# Mutations in a helical minibinder against EspC

A surface that mixes hydrocarbon with positive charge asks two things of a binder: to cover the nonpolar patches and to accommodate the charged groups beside them. The target here, the excreted virulence factor EspC (type VII ESX) from Saccharothrix, presents such a site, with arginines among the nonpolar side chains of its helices and a neighbouring loop. All structures and outcomes below come from structure prediction, and no binding was measured.

Target sequence: MFTADTGRMRASAKRFRQAGDRVEVASGALAGTEVPGGAFGESGPGPRTAAVLDAAVARRTEGLRRRRHSLADIADRIERDADTYDDTDNANSDDITRAGAQ

Starting binder, 76 residues in three helices: MKTKEELIKELFDIVDKDIEETKKHPSFPERFKELLKKFEKTGNAEEFFENYDELEKKDNPTMKKFMELLKELEEA

Each candidate carries mutations made on the incumbent, the best design so far, and is compared with it.

## F32H

F32H is predicted to be damaging. In helix 2 of the binder, Phe32 rests against target Arg67, Ser70 and Leu71, and with histidine the model finds no reliable placement for the binder. The smaller, more polar ring probably covers the leucine and the arginine's hydrocarbon stem less well.

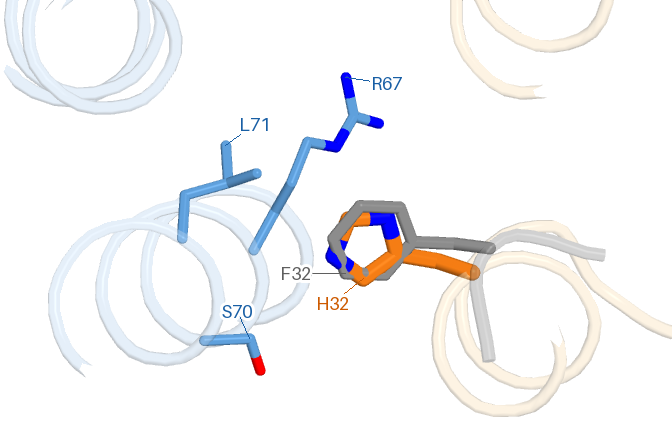
Close-up of F32H with target Arg67, Ser70 and Leu71, showing the old side chain in gray, the new one in orange and target residues in blue. The close-ups each come from a single predicted structure, whose polar contacts are dashed; the text follows the consensus of the predictions, so the two can differ.

## F28N

With F28N, predicted affinity is essentially unchanged. Binder Phe28, also in helix 2, lies against target Arg67, which asparagine only grazes. This aromatic contact appears dispensable, but the starting design remains the incumbent.

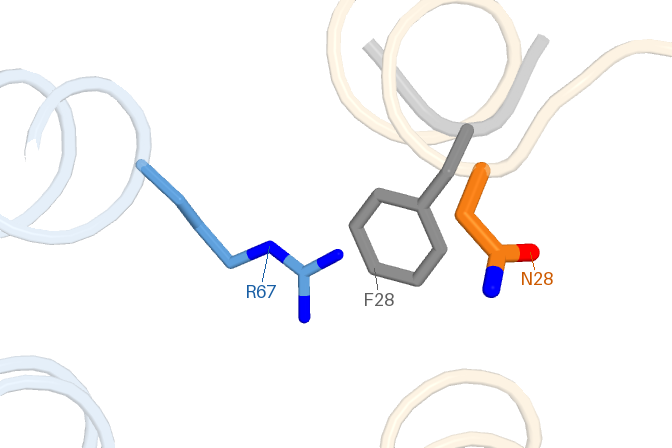
F28N beside target Arg67.

## F28Y + F48V

Predicted binding is much weaker with F28Y + F48V. Binder Phe28 had met target Arg67, while Phe48 in helix 3 had covered target Phe16 and Leu71; the candidate has no dependable pose. Since position 28 accepts asparagine, lost nonpolar bulk at 48 is the likelier cause, although tyrosine may bring its own problem.

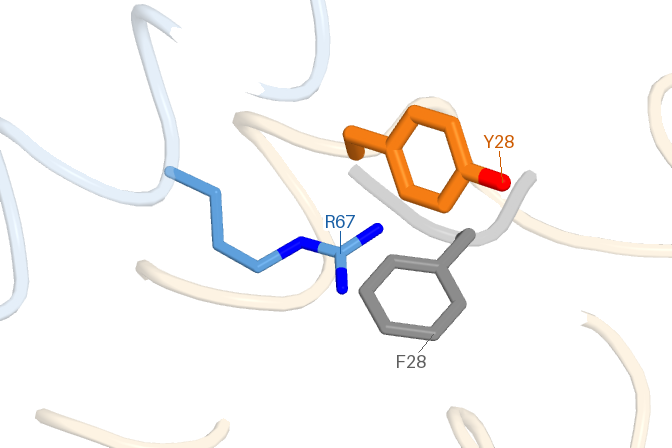
F28Y near target Arg67, with the variant laid onto the incumbent's pose.

## F12I + E40F

F12I + E40F is expected to hurt. In the incumbent, helix 1 residue Phe12 contacts target Thr49 and Val52, and helix 2 residue Glu40 touches target Ile74 and forms a salt bridge with Arg77. The candidate's placement is uncertain. Either the shorter reach of isoleucine or the loss of the negative charge could be responsible.

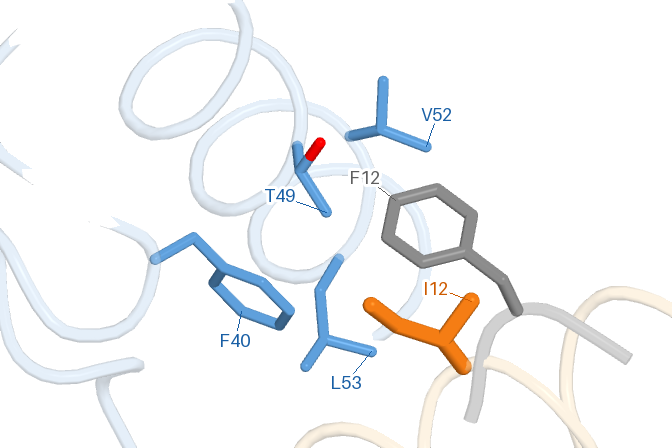
F12I among target Phe40, Thr49, Val52 and Leu53.

## F12W + Y52F

The modelled interaction gets much weaker with F12W + Y52F, and no trustworthy pose emerges. Tryptophan may crowd target Thr49 and Val52, where binder Phe12 sat. Binder Tyr52, in helix 3 against target Arg67, keeps its ring but loses its hydroxyl. The two effects cannot be separated.

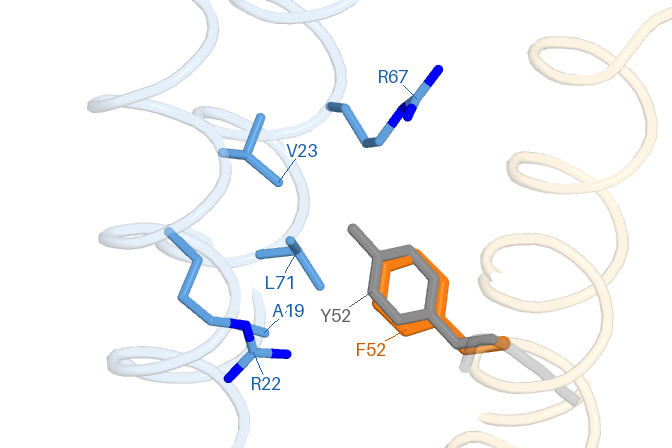
Y52F with target Ala19, Arg22, Val23, Arg67 and Leu71.

## E46D

E46D raises predicted affinity and gives a new incumbent. Both glutamate and aspartate at this helix 3 position form a salt bridge with target Arg15, so the contacts do not explain the gain. The shorter side chain may give up less flexibility on pairing.

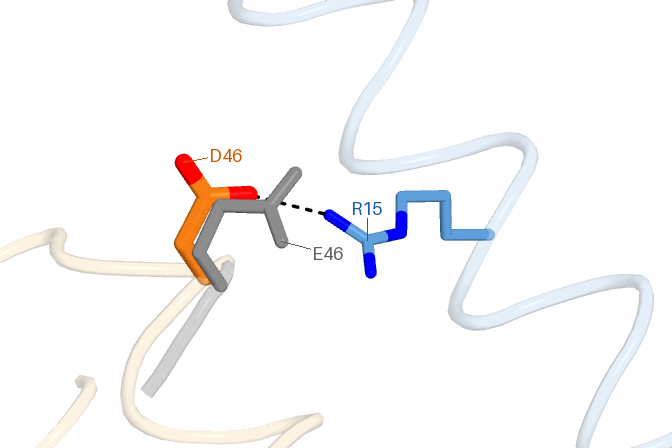
E46D beside target Arg15.

## T22E

T22E leaves predicted binding about level. Binder Thr22, in helix 1, has no persistent target contact, whereas glutamate lies along target Arg59 and forms a salt bridge with it. Binder Leu73 and Glu74 also pick up target Ala39 and Pro36, respectively. An exposed ion pair may barely repay the cost of displacing water, and the mutation is not retained here.

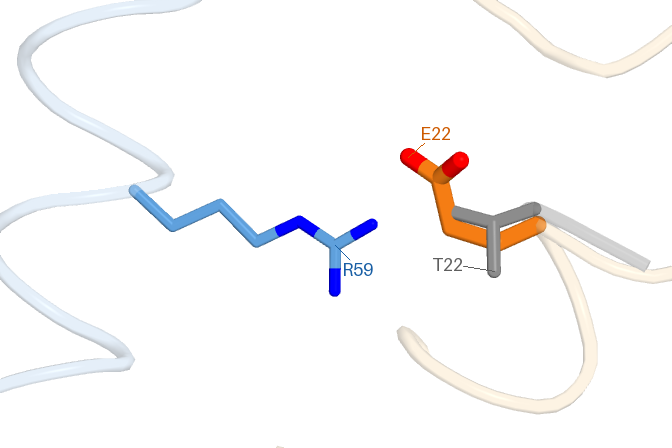
T22E beside target Arg59.

## D46P + F48T

D46P + F48T is predicted to be severely damaging, leaving the binding pose unresolved. Proline removes the binder's charge opposite target Arg15 and may disturb helix 3. Threonine puts a small polar group where a ring covered target Phe16 and Leu71. Either could account for the loss.

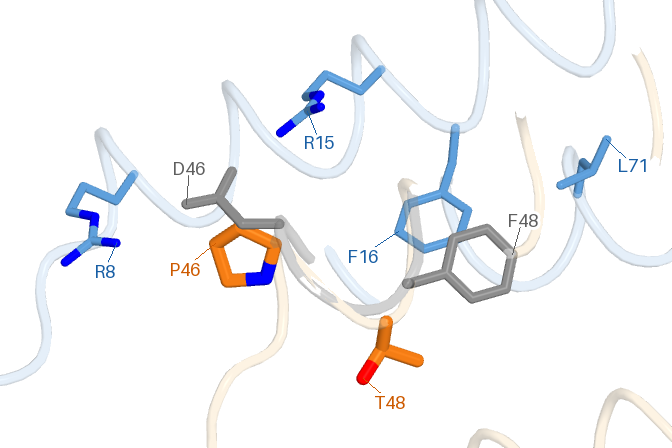
D46P + F48T laid onto the incumbent's pose, with target Arg8, Arg15, Phe16 and Leu71.

## F39Y

F39Y is predicted to be tolerated, with no clear gain. Like phenylalanine, tyrosine at this helix 2 position sits against target Phe16, Ile74 and Ile78. The shared ring seems to do the work, and the incumbent keeps Phe39.

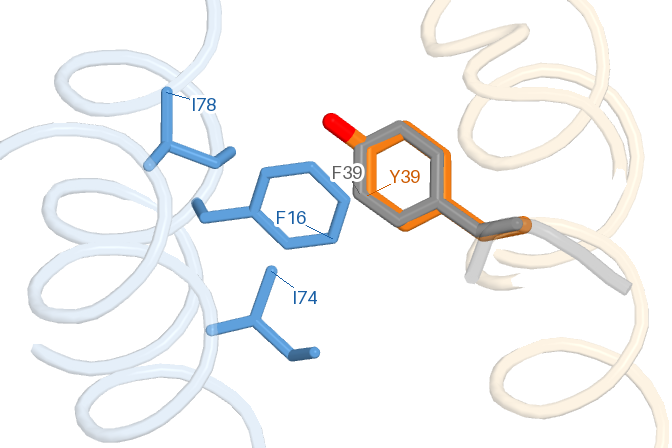
F39Y against target Phe16, Ile74 and Ile78.

## K4F + Y52F

Predicted affinity is far lower for K4F + Y52F, which cannot be placed reliably. Binder Lys4, early in helix 1, only brushes target Ala39, while Tyr52 adjoins target Arg67. A second large loss involving Y52F suggests that the hydroxyl matters, though both accompanying mutations could be harmful themselves.

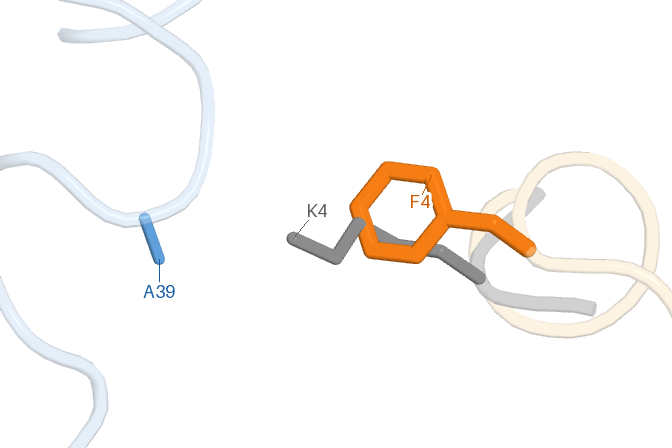
K4F near target Ala39, with the variant superimposed on the incumbent's pose.

## L70K

L70K is expected to hurt badly. Binder Leu70, late in helix 3, nestles against target Thr33 and Val57, and with lysine the model settles on no convincing complex. The probable cause is a charge forced into a largely nonpolar contact.

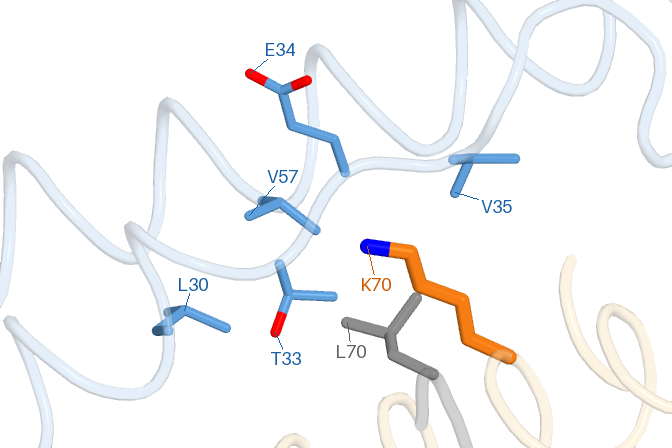
L70K among target Leu30, Thr33, Glu34, Val35 and Val57.

## T22E + M67I

The modelled interaction gets stronger with T22E + M67I, and both mutations are carried forward. Binder Glu22 again pairs with target Arg59, and Ile67 in helix 3 keeps methionine's contacts with target Ala29 and Leu30. Elsewhere, binder Leu70 gains target Leu53, and binder Glu74 gains target Glu34. Because T22E alone was neutral, the benefit presumably comes from the stiffer, branched isoleucine or from the combination.

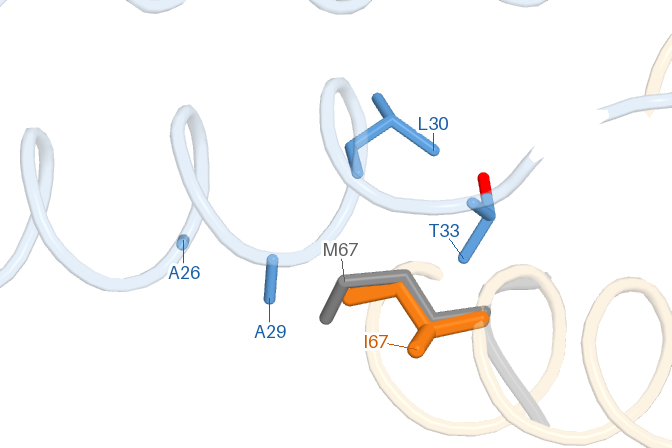
M67I with target Ala26, Ala29, Leu30 and Thr33.

## M63T + K64E

M63T + K64E is predicted to be advantageous and yields the next incumbent. In helix 3, binder Met63 lay against target Arg60 and Leu64; threonine instead forms a hydrogen bond to Arg60. Binder Thr62 also comes against that arginine, while the contacts just gained by binder Leu70 and Glu74 disappear. Position 64 makes no lasting contact either way, but its charge reversal may suit the arginine-rich site. Neither mutation can take sole credit.

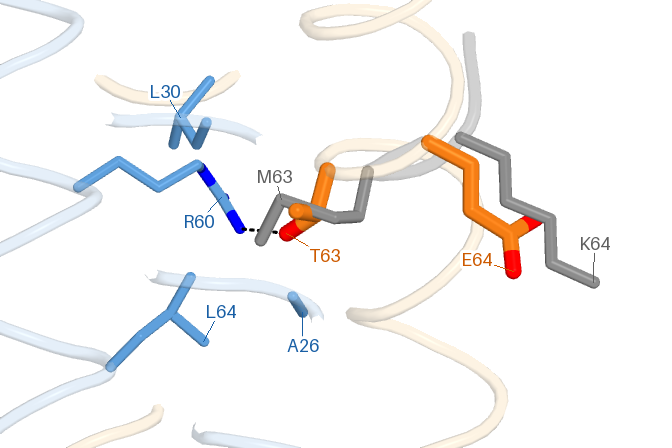
M63T + K64E with target Ala26, Leu30, Arg60 and Leu64.

## E40N + Y52D

With E40N + Y52D, predicted binding is much weaker. The salt bridge from binder position 40 to target Arg77 becomes a hydrogen bond, and Asp52 scarcely reaches target Arg67, where tyrosine had lain. Binder Glu56 also loses its salt bridge with target Arg22. A short acid seems a poor substitute for the ring even beside an arginine, though E40N may share the blame.

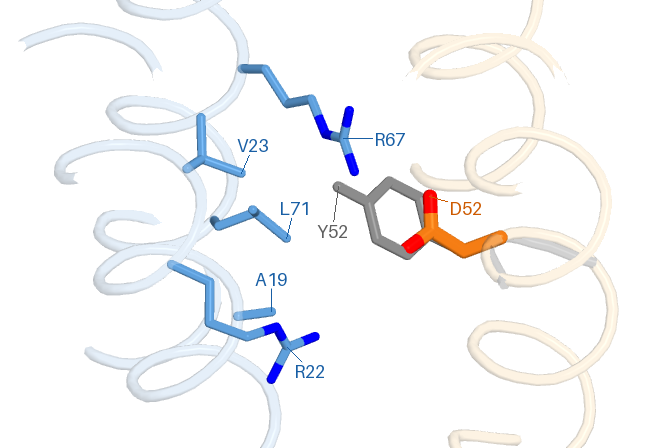
Y52D with target Ala19, Arg22, Val23, Arg67 and Leu71.

## F28S + Y52D

F28S + Y52D sharply lowers predicted affinity, and the pose becomes uncertain. Binder Phe28 has no stable target contact in this incumbent and earlier accepted asparagine. Suspicion therefore falls mainly on removing Tyr52 from target Arg67.

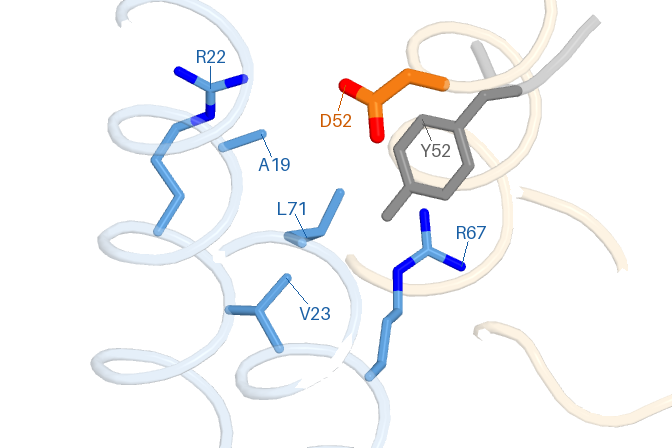
Y52D near target Ala19, Arg22, Val23, Arg67 and Leu71.

## D46E + F66L

D46E + F66L makes little difference to predicted binding, so the incumbent stands. Binder Glu46 only skims target Arg15 in place of aspartate's salt bridge. In helix 3, Phe66 covered target Leu30, Val57 and Arg60, whereas leucine just grazes Leu30 and Arg60. Binder Phe49 also loses target Ala19. These thinner contacts do not explain the level outcome, which tempers the case for aspartate at 46.

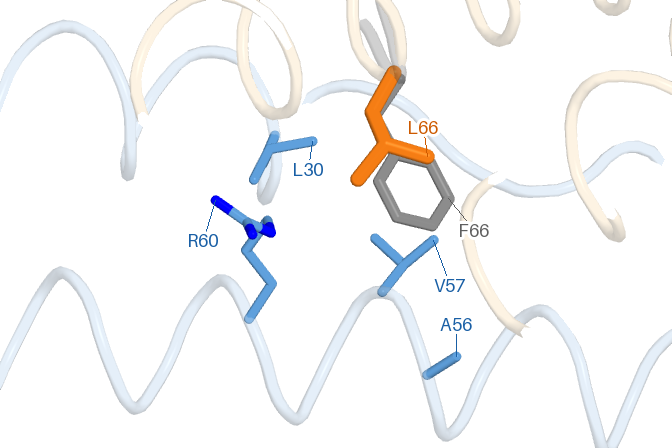
F66L with target Leu30, Ala56, Val57 and Arg60.

## The resulting design

The best design carries T22E + E46D + M63T + K64E + M67I. Its predicted binding is far stronger than that of the starting binder, and its interface is modelled with confidence.

Final sequence: MKTKEELIKELFDIVDKDIEEEKKHPSFPERFKELLKKFEKTGNADEFFENYDELEKKDNPTTEKFIELLKELEEA

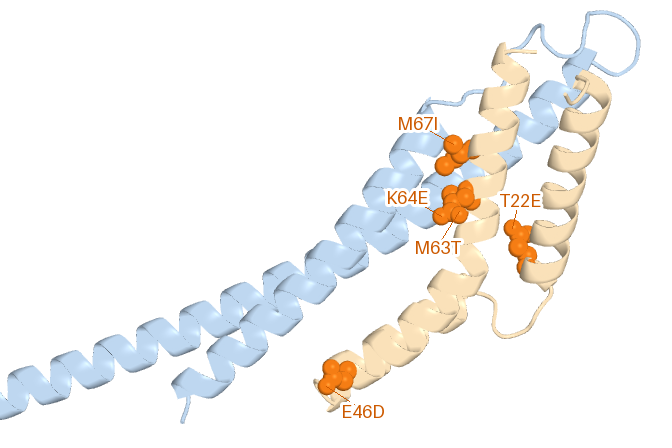
The whole final complex, with the target in pale blue, the binder in pale orange and side chains that differ from the start as orange spheres.

## What the predictions favor

The predictions favor broad nonpolar coverage. Binder Phe32, Phe48, Phe49 and either phenylalanine or tyrosine at 39 cover the region around target Phe16, Leu71 and Ile74. Tyr52 lies against target Arg67, and Phe12 meets target Thr49, Val52 and Leu53. Binder Ile67 sits on target Ala29 and Leu30, and Leu70 on target Thr33 and Val57. Positions 28 and 66 appear more forgiving.

The target's arginines are matched by acids in the final model: binder Asp18 with Arg60, Glu22 with Arg59, Glu40 with Arg77, Asp46 with Arg15, Glu56 with Arg22, and Asp59 with Arg60 and Arg67. Binder Thr63 adds a hydrogen bond to target Arg60. An extra salt bridge does not by itself guarantee a predicted gain.

The clearest mutations to avoid are histidine at binder position 32 and lysine at 70. The predictions also argue against shrinking Phe48 or replacing Phe12, Glu40 or Tyr52, although that evidence comes only from paired mutations.